The target is FeoA, with the sequence: MSTVTVEQLLPGTSGIISSIQGEPAIRRRLMEMGVLPGSEITLMKWAPLGDPAECNIRGYKLSLRRAEAALITVEPKKGK

The starting nanobody, numbered sequentially along its chain, is: QVQLQESGGGLVQAGGSLRLSCAASGTTFKIISDGWYRQAPGKEREFVATIILGVVTDYADSVKGRFTISRDNAKNTVYLQMNSLKPEDTAVYYCAVIFDRPGNPQYWGQGTQVTVSS

Modelled complex:
Amino acid sequence: MSTVTVEQLLPGTSGIISSIQGEPAIRRRLMEMGVLPGSEITLMKWAPLGDPAECNIRGYKLSLRRAEAALITVEPKKGK
Amino acid sequence: QVQLQESGGGLVQAGGSLRLSCAASGTTFKIISDGWYRQAPGKEREFVATIILGVVTDYADSVKGRFTISRDNAKNTVYLQMNSLKPEDTAVYYCAVIFDRPGNPQYWGQGTQVTVSS
């Protein structure tokens, strides 16, 4: 099964979260913010300085640092 | 120095076709994600198509069924085949890529003009 990280998505593209990497405390914080396996996440845009990213997950906005985006693996979403 | 070169734009009548190319040079790193974007005068740049890992594609609703993105890894080139073109497709088209190397750097082409006349 082919996966990429959220950091590896171009703006406007989406994936289905498959796993969250990193230390347990960081993973717990991300999950509490709604970063959950099975959820669709869209990378909307990067801030002008290149960090953070604005993402959409389950219909609401979430800011992710590049380091956090790199910890979230997704299956790229096949187009309809 | 990494460079992206778009080509294949131009003037075409409505209903016609164009094939855009975006060749990456100046690197041996693998491209993990490719995309095409477009910007019409006075409008925001919008997503057109993406291909991830050379196989998984997605498209904006406005182009689905008319445009096809593909990738030739040997030439390090991404293509956008645009069929059934409409005046609304008139824009500067940009390619974008993410390389599979530390920092996952994102690069953008300079753009190629596509003009679709009635």

Every structure and binding outcome here is a computational prediction, not a measurement.

The first step is N104L, in the nanobody's CDR3. The asparagine hydrogen-bonds to and packs against E7 and Q8 on a FeoA helix. Predicted affinity is lower, and the model cannot place the variant reliably, so the starting sequence remains the working design. Leucine cannot make those side-chain hydrogen bonds, but without a trustworthy pose there is no telling whether that is the cause.

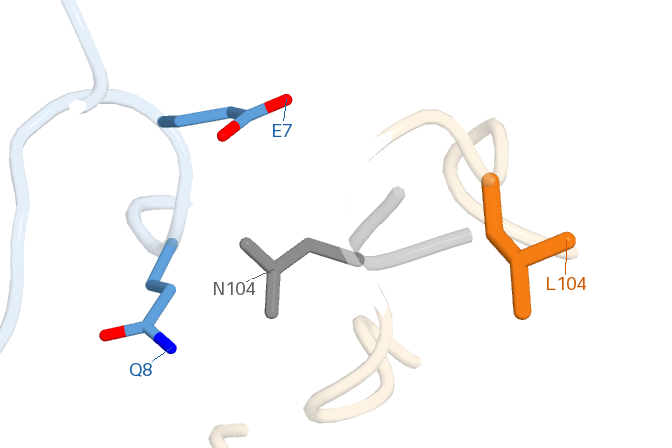
N104L overlaid on the earlier pose beside FeoA's E7 and Q8, with the old side chain in gray, the new one in orange and target residues in blue. Here and below, any dashes link polar atoms that lie close in one sampled model; the text follows the consensus of the predictions, so the two can differ.

Next comes I52F/I98T/G103F. I52 in CDR2 rests on FeoA's V4 and P76, while in CDR3 I98 covers the target's Q8, L9 and L10, and G103 grazes its E7 and R66. The variant underperforms badly in silico and is dropped. No dependable complex emerges. The added rings may crowd the interface, or threonine may offer too little nonpolar surface, but the effects can't be separated.

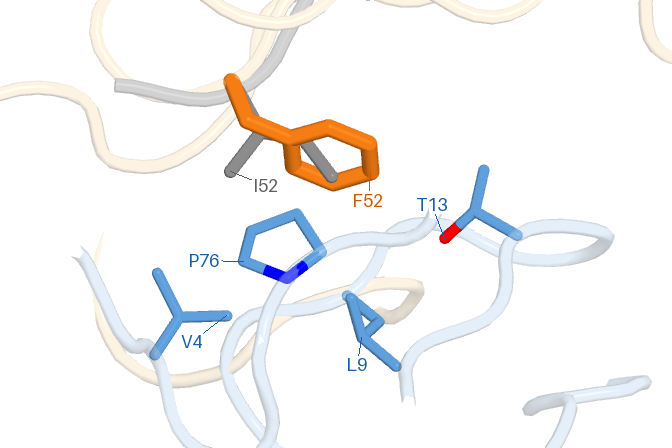
I52F overlaid on the earlier pose, with FeoA's V4, L9, T13 and P76.

D58G removes a CDR2 aspartate that leans on G79 in FeoA's C-terminal tail. The modelled interaction gets stronger, and this becomes the working design. Glycine only brushes the target's G79, so added contact isn't the explanation. Possibly the aspartate was paying to shed water from its charge without getting a hydrogen bond in return.

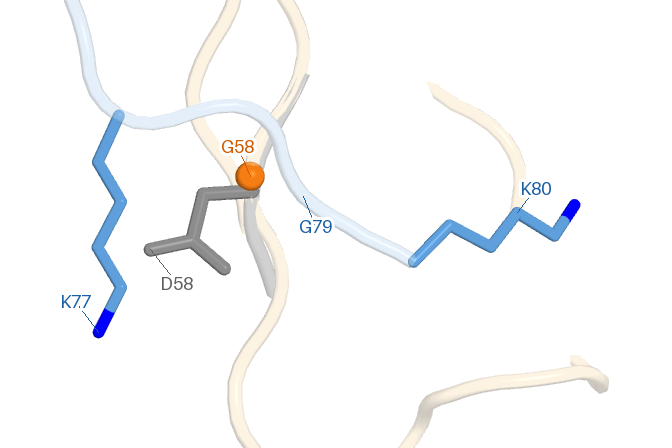
D58G near FeoA's K77, G79 and K80.

S33D changes a CDR1 serine that hydrogen-bonds to the backbone of FeoA's Q8 and touches its L10. Predicted affinity is much lower, with no reliable pose, and the serine stays. A hydroxyl can donate a hydrogen bond to a backbone carbonyl and a carboxylate cannot, so aspartate probably loses that bond while pushing a charge against a leucine.

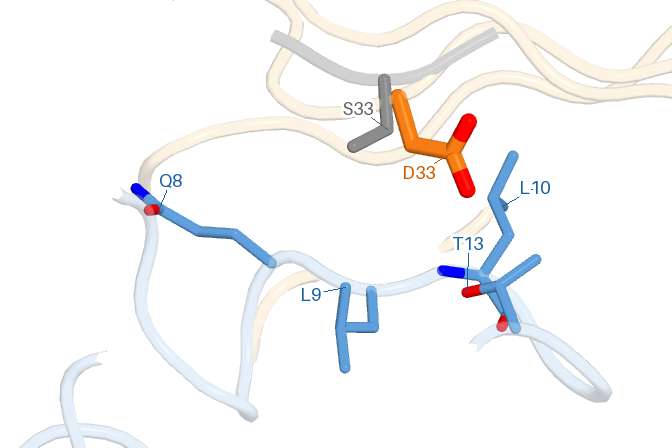
S33D overlaid on the earlier pose, with FeoA's Q8, L9, L10 and T13.

The following step is G35R/I52T/V56Y. G35 in CDR1 lies just within reach of FeoA's L10. In CDR2, I52 sits on the target's V4 and P76, and V56 on its P76 and K78. The combination is predicted to impair binding severely and is discarded. The model finds no convincing arrangement. Arginine may not fit where glycine did, though either CDR2 mutation could also be responsible.

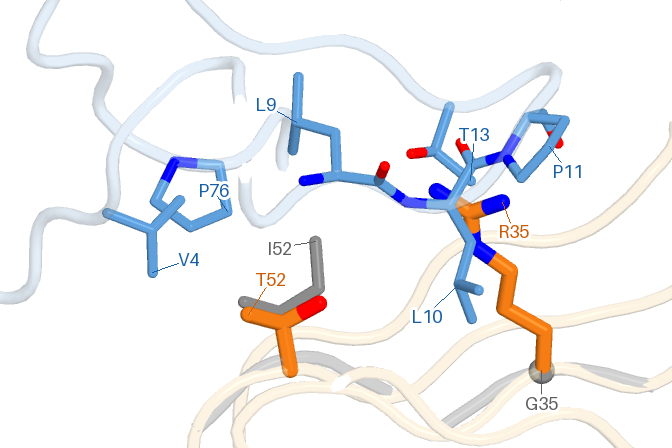
I52T and G35R overlaid on the earlier pose, with FeoA's V4, L9, L10, P11, T13 and P76.

V56I lengthens that same CDR2 valine, which contacts FeoA's P76 and K78, by one carbon. This variant is predicted to bind more tightly and takes over as the working design. Isoleucine keeps the same partners. It likely covers the proline ring and the nonpolar stem of the lysine more fully, while retaining valine's branching next to the backbone.

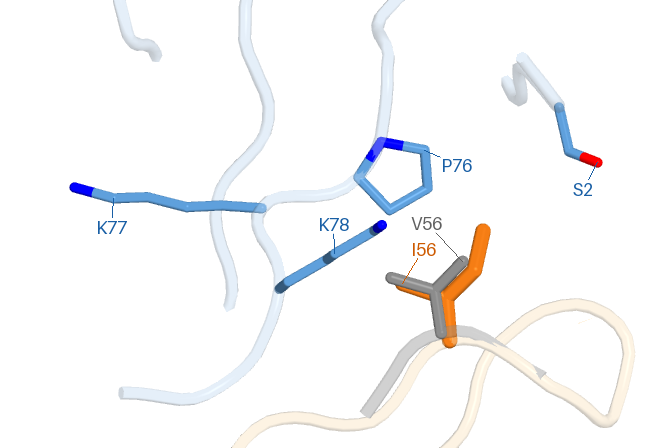
V56I with FeoA's S2, P76, K77 and K78.

G103D puts a charge on the CDR3 glycine that skims FeoA's E7 and R66. The modelled interaction gets weaker, so glycine is kept. The aspartate stays in marginal contact with the target's E7 and no longer reaches R66. Repulsion between the acids is plausible, and so is a loop shape that needs glycine's flexibility.

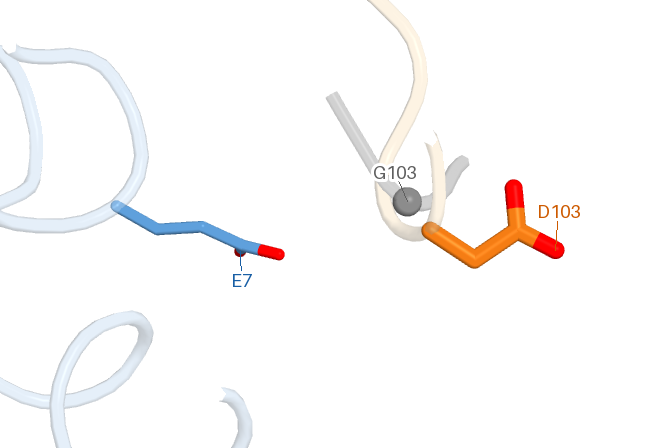
G103D beside FeoA's E7.

L53Y replaces a CDR2 leucine lying against S2 and V4 at FeoA's N-terminus. It underperforms in silico and is not carried forward. Tyrosine still meets the target's V4 but gives up S2, and the nanobody's I52 loses its own hold on V4. The bigger, flatter side chain seems to disturb how this loop seats.

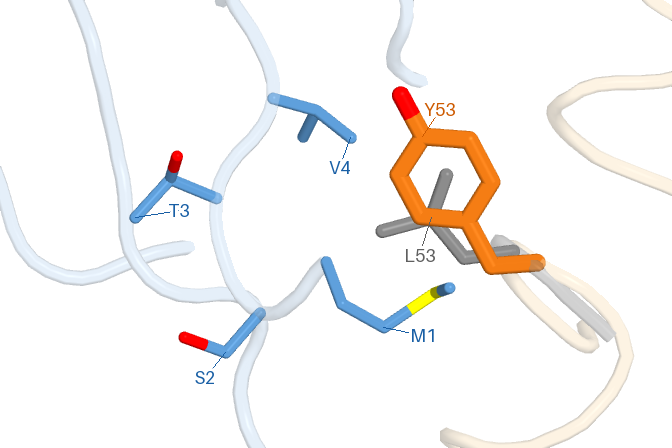
L53Y with FeoA's M1, S2, T3 and V4.

N104S returns to the CDR3 asparagine that hydrogen-bonds to FeoA's E7 and Q8. Predicted affinity is essentially unchanged, and the working design keeps asparagine. Serine loses the hydrogen bonds and only grazes the target's E7 and R66. Meanwhile the nanobody's I32 picks up packing on FeoA's V4, and its Q106 on P11. Either these gains compensate, or those exposed hydrogen bonds were worth little.

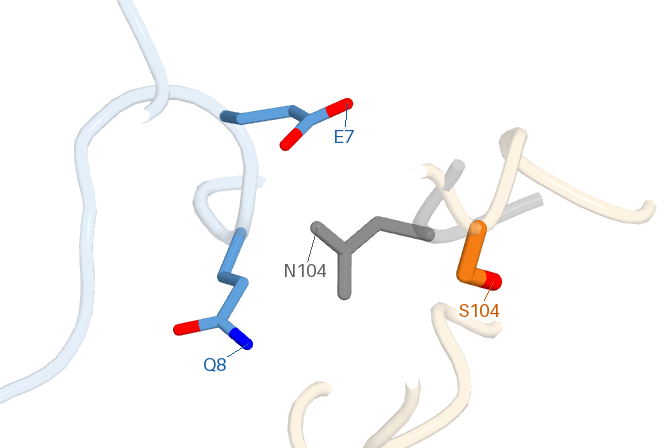
N104S beside FeoA's E7 and Q8.

A96V enlarges an alanine at the base of CDR3 that packs against FeoA's L10. The variant is predicted to bind far more weakly and is set aside. It has no reliable pose. The target's L10 is already surrounded by the nanobody's S33, A96, I98 and Q106, so valine's extra methyl groups probably take up room the leucine needs.

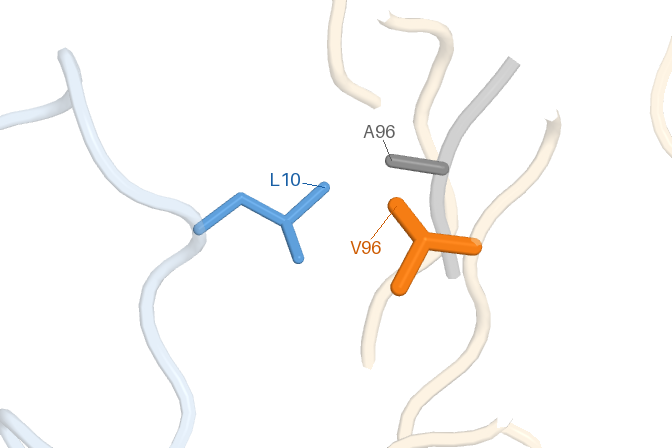
A96V with FeoA's L10.

N104F tries an aromatic ring in place of the asparagine that pairs with FeoA's E7 and Q8. It performs about the same in silico, and the working design stands. The old contacts give way to a hydrogen bond from the backbone of F104 to the target's R66, while the nanobody's A96 slips off FeoA's L10. Since both serine and phenylalanine are tolerated, neither lost hydrogen bonds nor hydrophobicity alone explains the earlier leucine result.

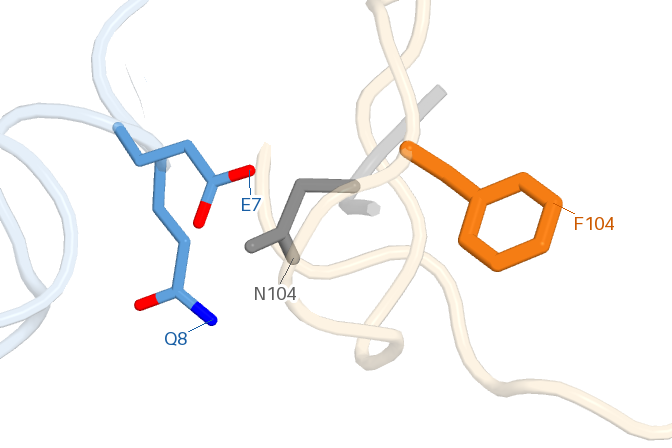
N104F beside FeoA's E7 and Q8.

Then comes G58Q/D100R/N104S. G58 in CDR2 hardly reaches FeoA's G79, D100 in CDR3 has no stable contact with the target, and N104 bonds to its E7 and Q8. Predicted affinity is higher, and all three mutations enter the working design.

Q58 packs on FeoA's T13 and K77 and hydrogen-bonds to the backbone of its S14 and K77. R100 makes no lasting contact, and S104 just brushes the target's R66. The nanobody's I32 and Q106 gain packing on FeoA's V4 and P11 respectively, while its I98 loses L9. Glutamine's neutral amide, able both to donate and to accept hydrogen bonds, is an attractive explanation, since N104S alone made no real difference. Still, this step doesn't separate it from D100R.

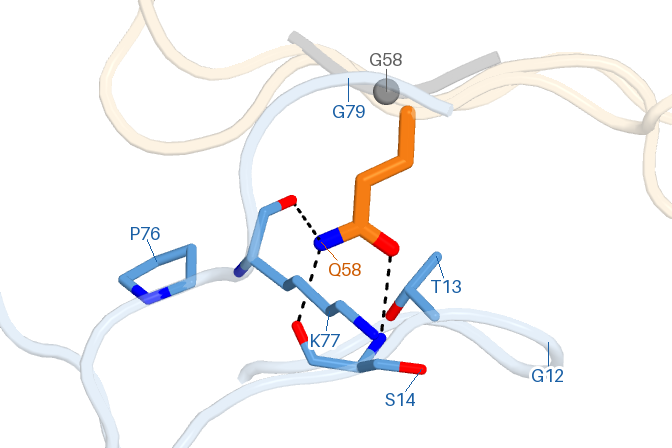
G58Q with FeoA's G12, T13, S14, P76, K77 and G79.

L53F/I56R/Q106E alters three packing residues. In CDR2, L53 touches FeoA's S2 and V4, and I56 its P76 and K78, while Q106 in CDR3 lies on the target's L10 and P11. The modelled interaction gets much weaker, and none of the three is kept.

F53 adds contact with FeoA's T3, R56 keeps the old partners, and E106 loses P11 but hydrogen-bonds to the target's W46. Elsewhere, the nanobody's I32 and I52 both come off FeoA's V4, and its A96 comes off L10. The new contacts apparently don't make up for that lost nonpolar packing, though no single mutation can be blamed.

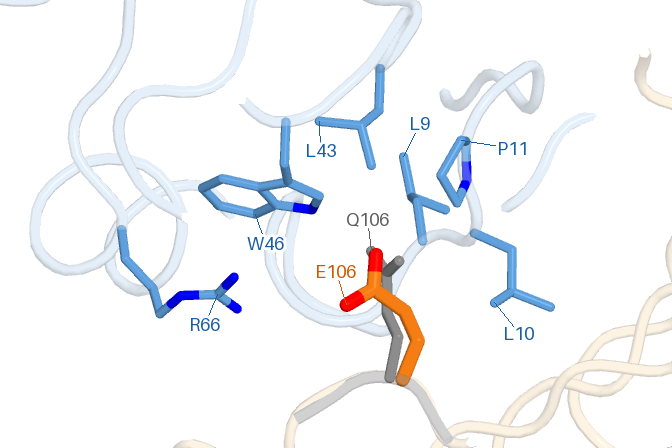
Q106E with FeoA's L9, L10, P11, L43, W46 and R66.

I31T changes a CDR1 isoleucine with no persistent contact to FeoA. It outperforms the working design in silico and is carried forward. Threonine doesn't engage the target either, so the contacts don't explain the gain. An indirect effect on the loop carrying the nanobody's I32 and S33 is one possibility.

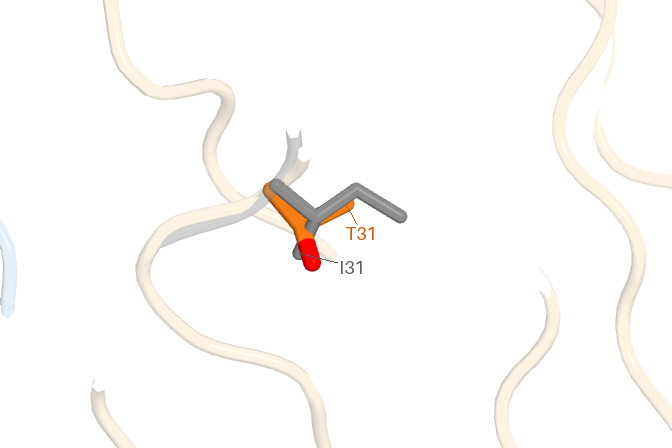
I31T, with no FeoA residue close enough to be drawn.

S33I/L53Q/I98L touches every CDR. S33 bonds to the backbone of FeoA's Q8 and contacts its L10, L53 lies on its S2 and V4, and I98 on its Q8 and L10. Predicted affinity is far lower, and the working design stays as it is. The model offers no credible complex. Losing the serine hydroxyl would fit the S33D result, but a polar residue at 53 or altered branching at 98 could also matter.

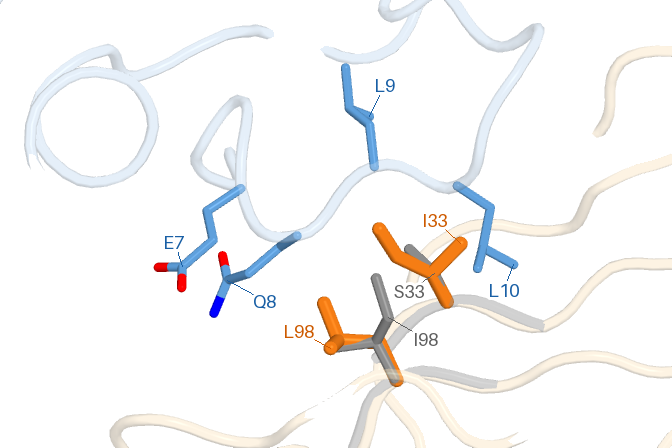
S33I and I98L overlaid on the earlier pose, with FeoA's E7, Q8, L9 and L10.

I56L swaps the CDR2 isoleucine on FeoA's P76 and K78 for its isomer. The mutation is predicted to impair binding, so isoleucine remains. Leucine touches the same target residues, which suggests that shape is what differs. Branching next to the backbone may present the side chain better or favor the local backbone conformation.

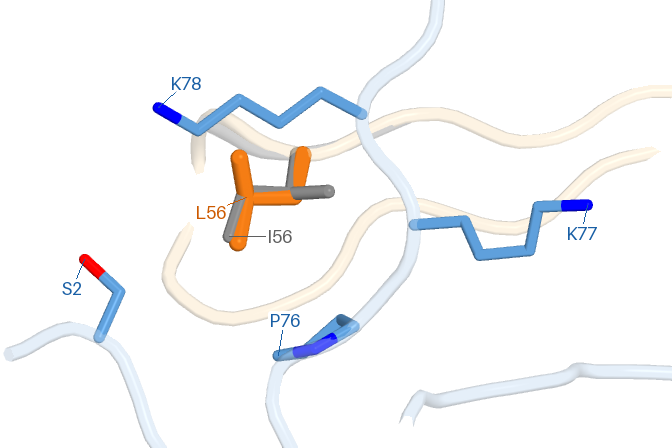
I56L with FeoA's S2, P76, K77 and K78.

In I32V/S33E/I52F, the outgoing CDR1 residues are I32, on FeoA's V4 and Q8, and S33, on its Q8 backbone and L10. I52 in CDR2 rests on the target's V4 and P76. The variant falls far behind in silico and is dropped, with no reliable pose. Glutamate may share aspartate's difficulty at 33, but changing both isoleucines around the target's V4 could be just as costly.

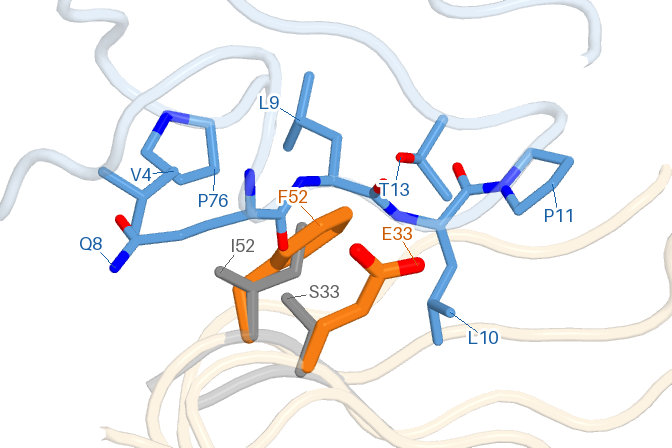
I52F and S33E overlaid on the earlier pose, with FeoA's V4, Q8, L9, L10, P11, T13 and P76.

T57S trims a CDR2 threonine whose backbone hydrogen-bonds to the backbone of FeoA's G79. The modelled interaction is about as strong as before, and threonine is retained. The bond survives, as expected for one that doesn't use the side chain. The nanobody's I52, I98 and S104 gain packing on the target's T13, L9 and E7 respectively, while its F47 loses T13 and its Q106 loses P11. These shifts appear to cancel out.

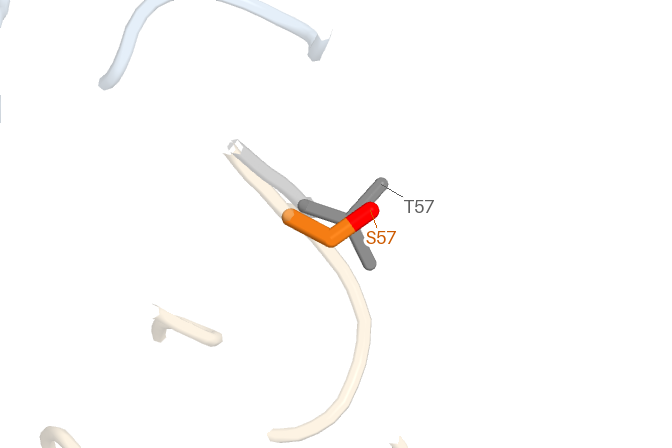
T57S, with no FeoA residue close enough to be drawn.

S33P/G35R/I98S changes three residues around FeoA's L10. S33 touches it and bonds to the target's Q8 backbone, G35 skims it, and I98 packs on both it and Q8. The variant is predicted to bind much more weakly and is not kept. It cannot be placed with confidence. Proline removes a hydrogen-bond donor, arginine adds bulk and charge, and serine strips away nonpolar cover, any of which might be enough.

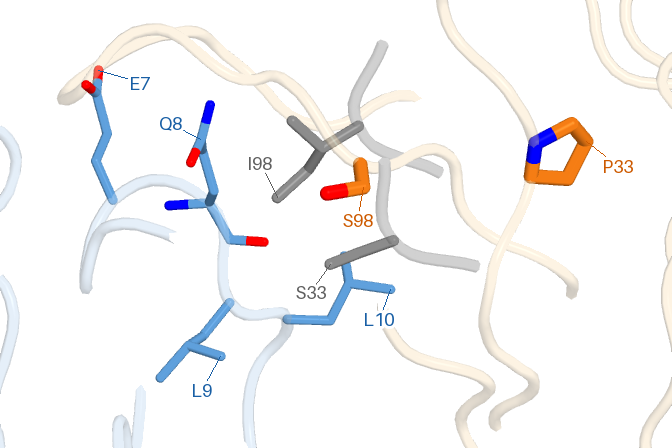
I98S and S33P overlaid on the earlier pose, with FeoA's E7, Q8, L9 and L10.

The best design overall carries I31T/V56I/D58Q/D100R/N104S relative to the start. Its predicted affinity is much higher, and its interface is modelled with confidence, now including the framework's K64 against FeoA's K80.

Its sequence is: QVQLQESGGGLVQAGGSLRLSCAASGTTFKTISDGWYRQAPGKEREFVATIILGVITQYADSVKGRFTISRDNAKNTVYLQMNSLKPEDTAVYYCAVIFRRPGSPQYWGQGTQVTVSS

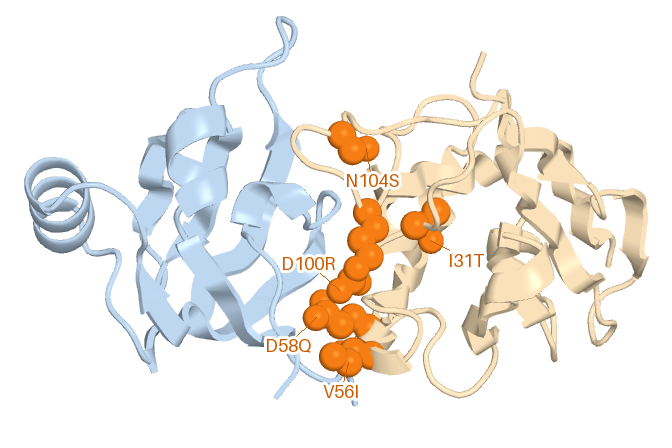
The whole final complex, with FeoA in pale blue, the nanobody in pale orange and the side chains that differ from the start as orange spheres.

The predictions favor a binder that fits closely around FeoA's L10. On the nanobody, that means a small alanine at 96 and a serine at 33 to bond to the target's Q8 backbone, with I98 and Q106 alongside. Valine at 96 and aspartate at 33 each cost a great deal of predicted affinity. G35 and I98 were changed only in combinations, so the case for keeping them is less direct. The framework's Y37 holds FeoA's P11, and F47 and T50 lie on its T13, though none of these was varied.

Around the target's V4, P76 and K78, the models favor aliphatic side chains at nanobody positions 32, 52, 53 and 56. Isoleucine outperforms both valine and leucine in silico at 56, and leucine outperforms tyrosine at 53. No variant with an aromatic ring at 52, 53 or 56 was predicted to help, although most carried other mutations too.

Toward FeoA's tail, the predictions favor keeping the backbone pairing of nanobody position 57 with the target's G79, using threonine or serine. They also favor an uncharged residue at 58, where the final glutamine reaches the backbone of FeoA's S14 and K77. At the edges, they prefer threonine to isoleucine at 31 and accept asparagine, serine or phenylalanine at 104. They disfavor leucine at 104, and aspartate at 103 next to the target's E7.